Student: The target is a PadR N-terminal domain-containing transcription regulator from Actinomycetes: MQQLGRIGRATVDVLTVLLDSDQPRWGLEIIKLTGRPSGSVYPLLDRLEQAGWATSSWDDASDRRGPRRRMYRLTAEGATEARRVCARAAERSPSWRPSSSQVAQ

The starting design is an 87-residue minibinder: DEAVERVLKLLGYAFSFFLAEHFPGMSNEYAQRLIEQGKKAIREDVAENYTDEDLNNAKVFDLLFPKLVQAVADNDPEFAKLYAKLQ

A model of the two together, with the target as the first chain:
């Protein structure tokens, strides 16, 4: 599993969402839960997958023949590191808030 | 180029979700053909007119998605009819 380099706020938000469920999530669900734009979330999810933190697959749960959705989940190693990263972010931001407005200043 | 193929892949994921959301009765086989058609239709423009840095920009991704959808509508009359109903 590769290191991600700099860990920004968007990465912490996405990892938090992925950690909060033991089931795969699709890209739009992650976008809605983080409040981040699709152009930020999709490339970040791809980076996580390429680094071995996440894996993705098509949603074929119902044998339905309709258009498929791309689902994402953390790997075992990715979940371990994501917990560490998110814990360190919480220590650095004691006043942590979803979508902190301090970035706007 | 790797950046071009990456962004086209991700645009395809976004389009597949769009199709699932707005056209749940569409077959996955047809949806996959539309996705590949859209990627093919914009590939050359993306490769010629965007740098790797541009392709990592969230605003560029959000600009390219509607271009992909429109390119499919321009080249597939059946999809054009479906897409027109959303507008």
């Amino acid at each position: 599993m590769q290191q991600l380099g700099r860990i920004g706020r968007a990465t912490v938000d996405v990892l938090t969402v992925l950690l909060d469920s033991d089931q795969p999530r699709w890209g739009l669900e992650i976008i809605k839960l983080t409040g981040r734009p699709s152009g930020s979330v999709y490339p970040l999810l791809d980076r996580l997958e390429q680094a071995g933190w996440a894996t993705s697959s098509w949603d074929d749960a119902s044998d339905r023949r309709g258009p498929r959705r791309r689902m994402y989940r953390l790997t075992a190693e990715g979940a371990t590191e994501a917990r560490r990263v998110c814990a360190r972010a919480a220590e650095r931001s004691p006043s942590w808030r979803p979508s902190s407005s301090q970035v706007a200043q | 180029d790797e950046a071009v193929e990456r962004v086209l892949k991700l645009l395809g994921y976004a389009f597949s979700f769009f199709l699932a959301e707005h056209f749940p009765g569409m077959s996955n086989e047809y949806a996959q053909r539309l996705i590949e058609q859209g990627k093919k239709a914009i590939r050359e423009d993306v490769a010629e007119n965007y740098t790797d840095e541009d392709l990592n920009n969230a605003k560029v991704f959000d600009l390219l998605f509607p271009k992909l959808v429109q390119a499919v509508a321009d080249n597939d009359p059946e999809f054009a009819k479906l897409y027109a109903k959303l507008q």

Where do they meet?

Tutor: The binder's first helix lies across target Tyr42, Pro43, Asp46 and Trp58, reaching Trp26, Leu28 and the Pro67 loop. Its second helix also meets that loop, and its fourth covers target Ser38 to Ser40. The structures and the effects of every mutation are computed predictions, not measurements.

Student: Binder Ala14 touches target Tyr42, and Phe17 touches target Trp26, Leu28 and Arg69. Does binding get worse or better with Ala14Leu/Phe17Val?

Tutor: Far worse, the prediction says. No reliable pose emerges, so the cause is unclear. The start remains the working design.

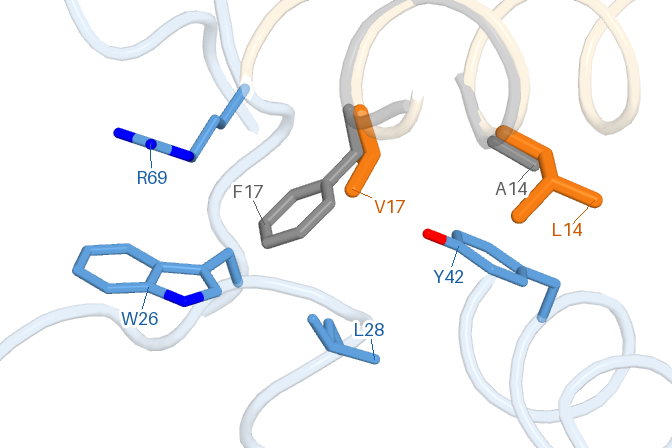
Ala14Leu/Phe17Val is overlaid on the earlier pose, with old side chains gray, new ones orange, and target Trp26, Leu28, Tyr42 and Arg69 blue. Throughout, dashed lines are the polar contacts of just the one model drawn; the discussion ignores those that don't recur across predictions.

Student: Binder Pro24 grazes target Gly66 and Pro67, while Ala58 rests on target Gly39 and Ser40. Is Pro24Thr/Ala58Leu stronger, weaker or unchanged?

Tutor: Much weaker, as modelled, with no dependable placement. Leucine may be too bulky so near the target's backbone.

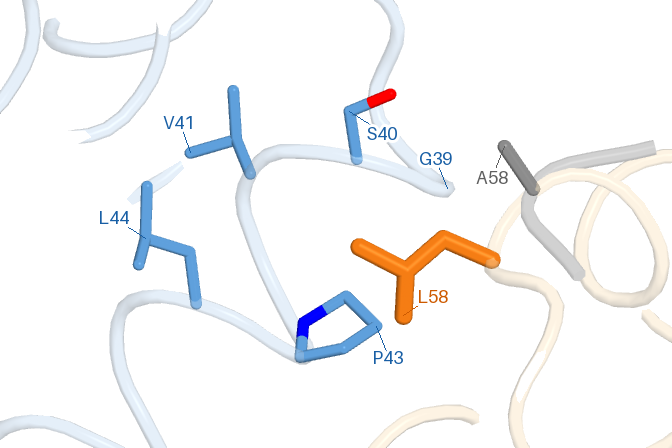
Ala58Leu is overlaid on the earlier pose beside target Gly39 and Ser40.

Student: Binder Ser16 touches target Trp58 and hydrogen-bonds to target Arg68's backbone; Ser27 skims target Arg65 and Gly66. Does Ser16Lys/Ser27Asp favour or disfavour binding?

Tutor: It strongly disfavours predicted binding. The pose is uncertain, but lysine might not fit serine's space.

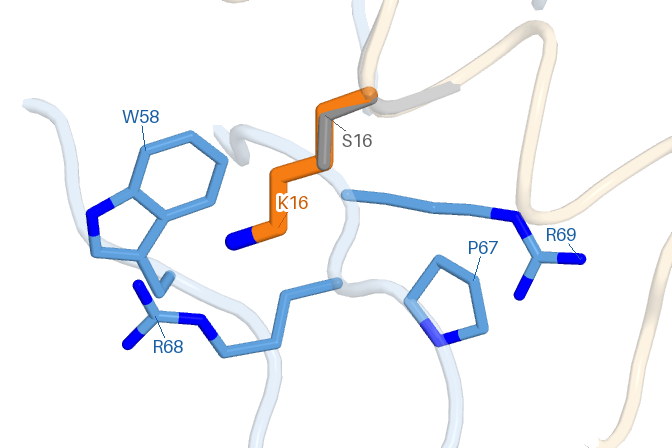
Ser16Lys is overlaid on the earlier pose near target Trp58 and Arg68.

Student: Binder Lys9 forms a salt bridge with target Asp46, and Glu21 brushes target Leu28. Is Lys9Leu/Glu21Met worse or better?

Tutor: Far worse, by prediction, without a credible pose. Leucine cannot form that salt bridge, which may contribute.

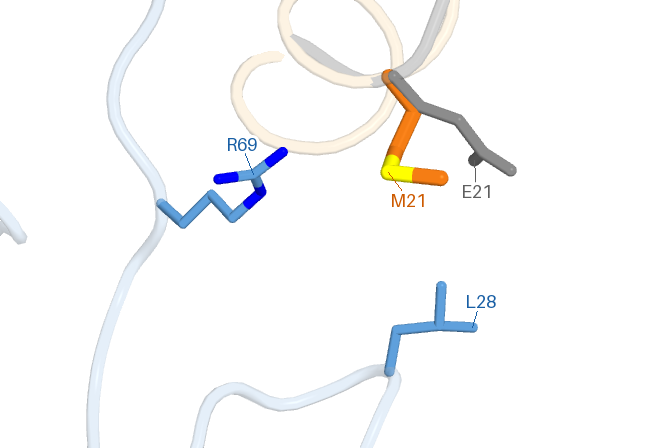
Glu21Met is overlaid on the earlier pose near target Leu28 and Arg69.

Student: Binder Ala20 lies against target Pro67 and Arg69, and Ala58 against target Gly39 and Ser40. Sort Ala20Val/Ala58Thr: stronger, weaker or no change.

Tutor: Much weaker, as computed, and its contacts are unreliable. Branched side chains may crowd these close approaches.

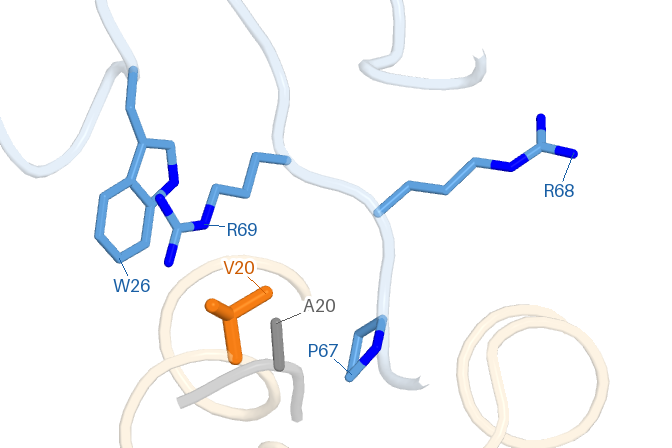
Ala20Val appears with target Trp26, Pro67 and Arg69.

Student: Lys9Arg/Ala58Asp changes the partner of target Asp46 and the alanine over target Gly39 and Ser40. Does it favour binding?

Tutor: It disfavours predicted binding. Binder Arg9 keeps the salt bridge, while Asp58 touches target Pro43 and pairs with target Arg47. However, binder Arg6 and Leu10 lose contacts with target Pro43, and Phe17 with target Arg69, perhaps outweighing the new charge pair.

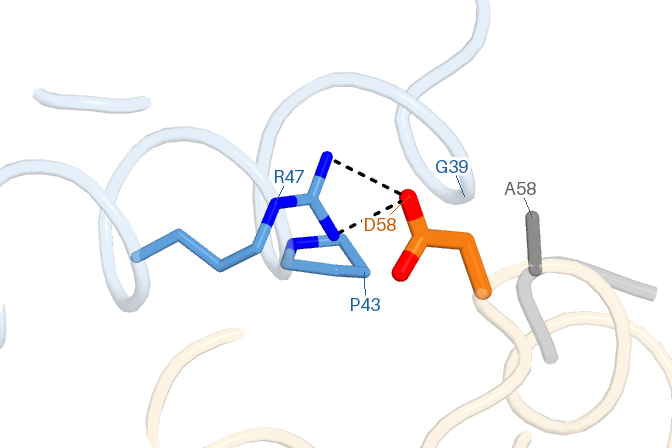
Ala58Asp appears with target Gly39, Pro43 and Arg47, the old binder overlaid on the new pose.

Student: Binder Asn28 touches target Pro67 and Arg68, hydrogen-bonding to the latter's backbone; Asp62 hydrogen-bonds to target Ser38. Is Asn28Glu/Asp62Gly worse or better?

Tutor: Far worse is the expectation, with no settled pose. Glycine may loosen the fourth helix, though either mutation could be responsible.

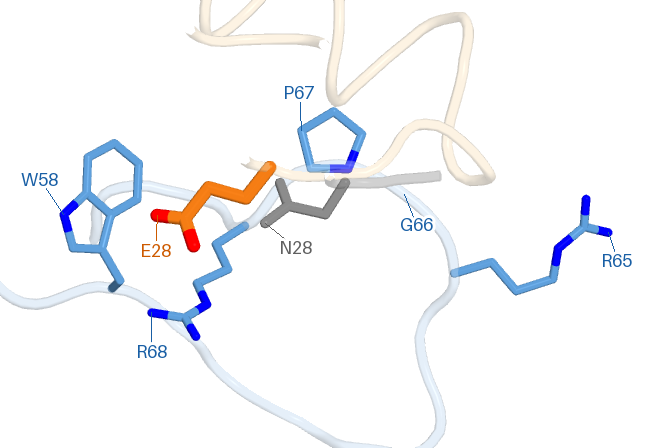
Asn28Glu appears with target Pro67 and Arg68.

Student: Binder Tyr13 leans on target Trp58 and Arg70, and Asp62 bonds to target Ser38. Is Tyr13His/Asp62Gln stronger, weaker or unchanged?

Tutor: Much weaker, in the prediction. Placement is doubtful, but histidine's smaller ring may cover that patch poorly.

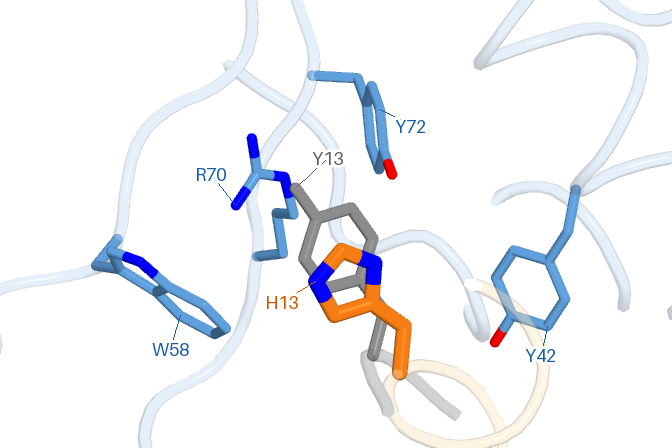
Tyr13His appears with target Trp58 and Arg70.

Student: Binder Glu21 only just reaches target Leu28, as Gln32 does target Arg68. Does Glu21Val/Gln32Thr favour binding?

Tutor: It heavily disfavours modelled binding, leaving no trustworthy pose. Such faint contacts don't explain this, though both replacements generally suit helices less well.

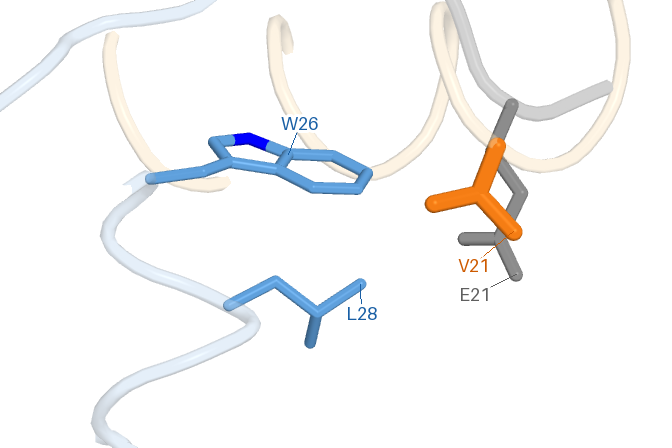
Glu21Val appears with target Trp26 and Leu28.

Student: Binder Ala20 and Asn28 both hold the target's Pro67 loop. Does binding get worse or better with Ala20Ser/Asn28Asp?

Tutor: Far worse, as predicted. The arrangement is unresolved; since sizes hardly change, polarity or charge may be responsible.

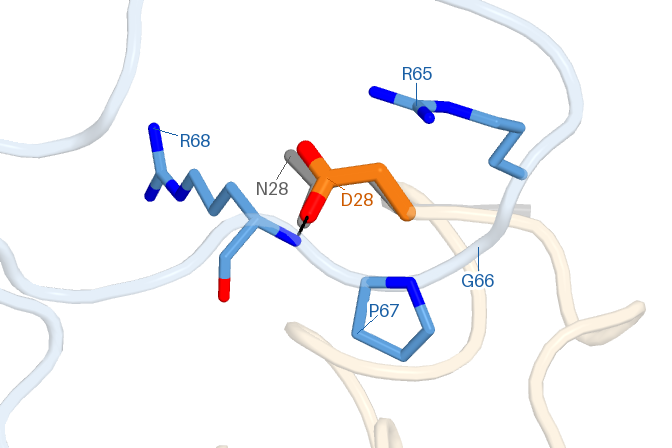
Asn28Asp appears with target Gly66, Pro67 and Arg68.

Student: Binder Tyr13 covers target Trp58 and Arg70, while Phe23 grazes target Pro67. Sort Tyr13His/Phe23Ser: stronger, weaker or no change.

Tutor: Much weaker, as computed, with no convincing pose. A second loss with histidine casts suspicion on it without isolating it.

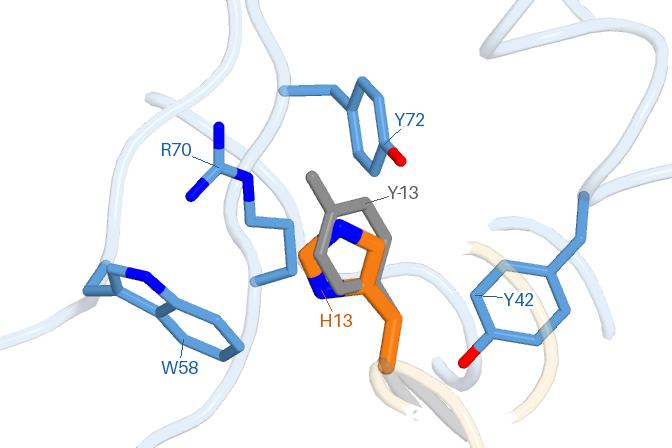
Tyr13His is overlaid on the earlier pose near target Trp58 and Arg70.

Student: Binder Tyr13 and Ser16 both contact target Trp58. Comment on whether Tyr13Gln/Ser16Trp favours binding.

Tutor: It is predicted to disfavour binding greatly. The geometry is uncertain, but a ring at position 16 apparently cannot replace the one removed at 13.

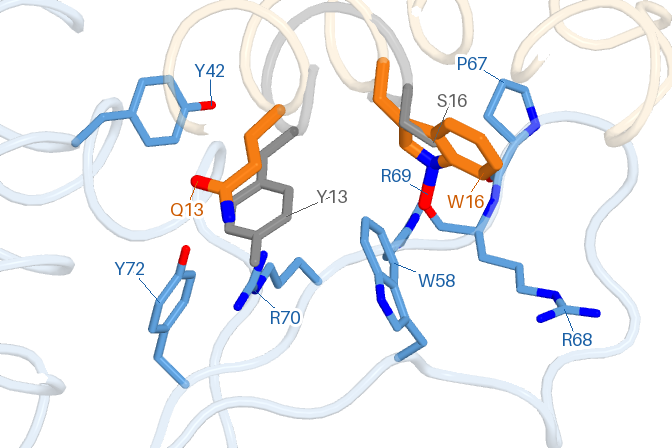
Tyr13Gln/Ser16Trp appears with target Trp58, Arg68 and Arg70.

Student: Binder Ala14 sits against target Tyr42, and Gln32 skims target Arg68. Is Ala14Ile/Gln32Asp worse or better?

Tutor: Worse, by prediction. Ile14 touches target Ser38 and Tyr42, and Asp32 forms a salt bridge with target Arg68. Yet binder Ala20, Ala58 and Phe61 lose target Arg69, Gly39 and Ser38 respectively, so isoleucine may be displacing its neighbours.

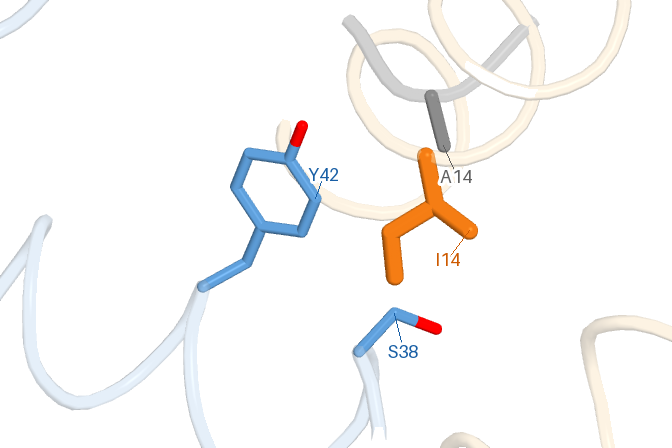
Ala14Ile appears with target Ser38 and Tyr42.

Student: Tyr13Trp/Ala14Met replaces the residues facing target Trp58, Arg70 and Tyr42. Is this mutant stronger, weaker or unchanged?

Tutor: Much weaker, as modelled, and not reliably placed. Every enlargement of binder Ala14 so far accompanies a loss, suggesting limited room.

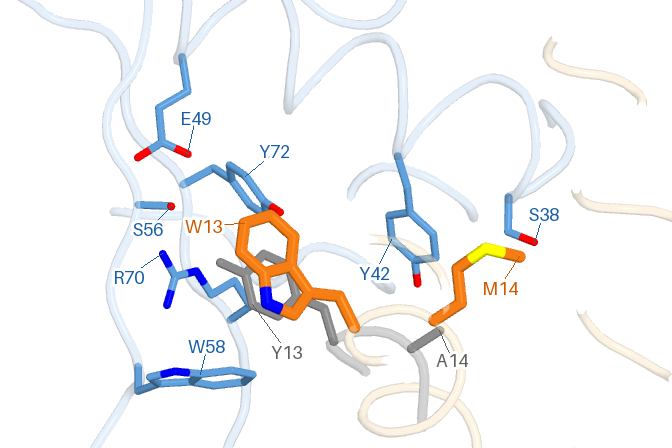
Tyr13Trp/Ala14Met appears with target Tyr42, Trp58 and Arg70.

Student: Tyr13Glu/Asp62Phe changes the ring on target Trp58 and Arg70 and the partner of target Ser38. Does it favour binding?

Tutor: It sharply disfavours predicted binding. Without a clear pose, lost aromatic packing is only a plausible explanation.

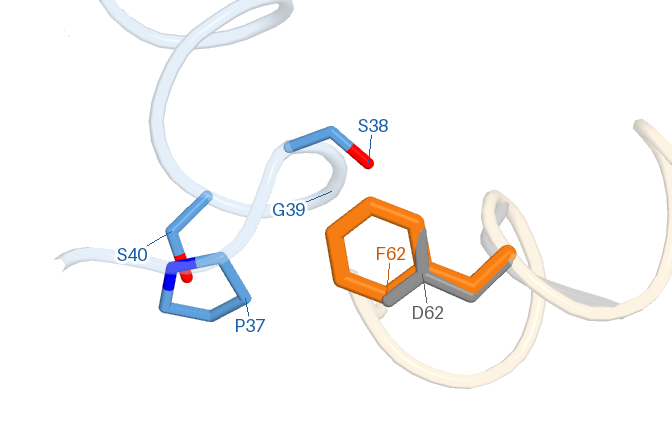
Asp62Phe is overlaid on the earlier pose near target Ser38 and Gly39.

Student: Binder Gln37 and Phe65 have no consistent contact with the target. Is Gln37Ile/Phe65Glu worse or better?

Tutor: Better, the prediction says, and it becomes the working design. Glu65 hydrogen-bonds to target Ser38 in place of binder Asp62. Binder Glu21 now rests on target Leu28 and pairs with target Lys32, while binder Gln32 hydrogen-bonds to target Arg68. Glutamate's reach may suit Ser38, though Ile37 could help indirectly.

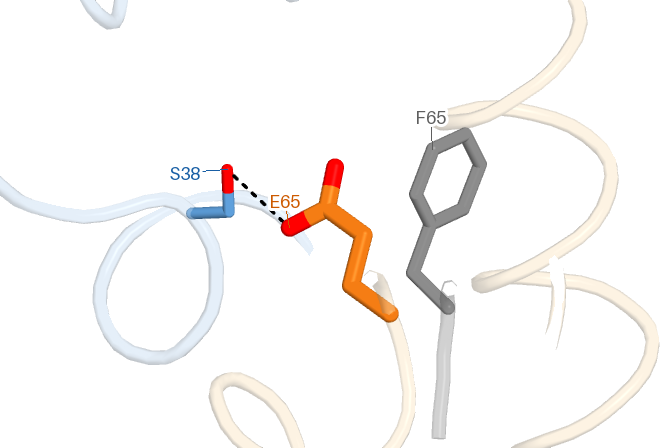
Phe65Glu appears with target Ser38.

Student: In this working design, Lys9 pairs with target Asp46, and Phe17 touches target Trp26, Gly27, Leu28, Tyr42, Arg69 and Arg70. Sort Lys9Arg/Phe17Asp: stronger, weaker or no change.

Tutor: Much stronger, as computed, and both mutations carry forward. Arg9 keeps the salt bridge. Asp17 touches target Trp26, Leu28 and Tyr42, and hydrogen-bonds to Tyr42 and the backbones of target Gly27 and Arg70. Binder Tyr13, Ser16 and Phe61 gain packing, though Gln32 loses its hydrogen bond. The pocket seems to offer donors that a carboxylate can satisfy and phenylalanine or valine cannot. Still, neither mutation is tested alone.

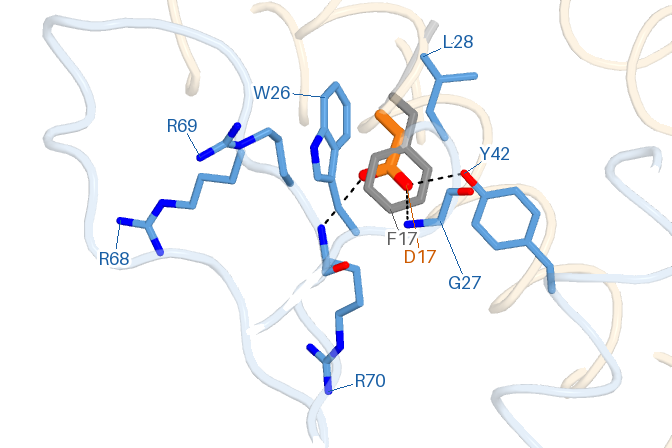
Phe17Asp appears with target Trp26, Gly27, Leu28, Tyr42 and Arg70.

Student: Binder Leu19 touches target Pro67, and Asn28 lies against target Arg68, bonding to its backbone. Does Leu19Phe/Asn28Ser favour or disfavour binding?

Tutor: Neither: predicted binding is about the same, so the working design stays. Phe19 still covers target Pro67, while Ser28 only brushes target Gly66 and Pro67. Asparagine's hydrogen bond seems dispensable here.

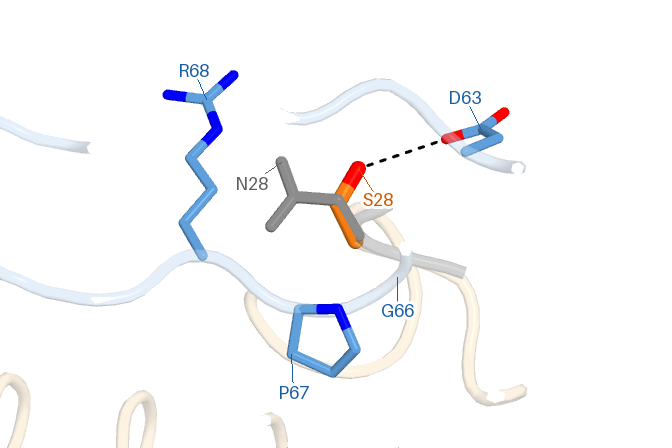
Asn28Ser appears with target Gly66, Pro67 and Arg68.

Student: Which design is best overall?

Tutor: Lys9Arg/Phe17Asp/Gln37Ile/Phe65Glu, predicted to bind far better than the start: DEAVERVLRLLGYAFSDFLAEHFPGMSNEYAQRLIEIGKKAIREDVAENYTDEDLNNAKVFDLLEPKLVQAVADNDPEFAKLYAKLQ

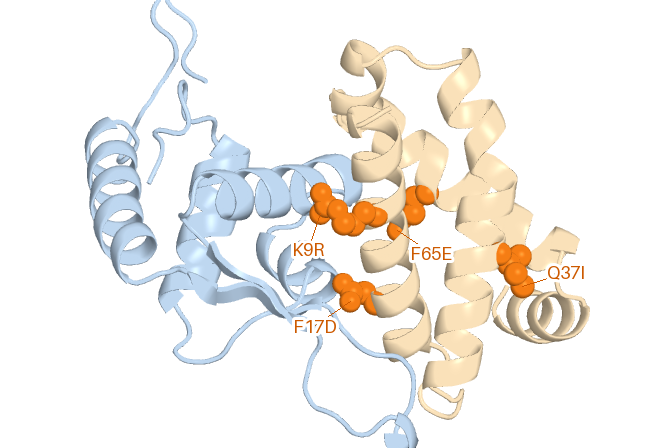
The final complex shows the target in pale blue and the binder in pale orange, with mutated side chains as orange spheres.

Student: What does this target want from a binder?

Tutor: The predictions favour a first helix mixing polar anchors with close packing. That means aspartate at 17 for target Gly27, Tyr42 and Arg70, positive residues at 6 and 9 for target Asp46, and glutamate at 21 for target Lys32. Binder Leu10, Tyr13 and Phe61 supply hydrophobic cover for target Tyr42, Pro43 and Trp58. A hydrophobic residue at 19 suits target Pro67, and glutamate at 65 suits target Ser38.

They also favour keeping binder positions 14, 16, 20 and 58 small, and argue against replacing Tyr13 or Asp62, or putting an acid at 28. Because every mutant carries two mutations, these preferences for single positions remain inferences.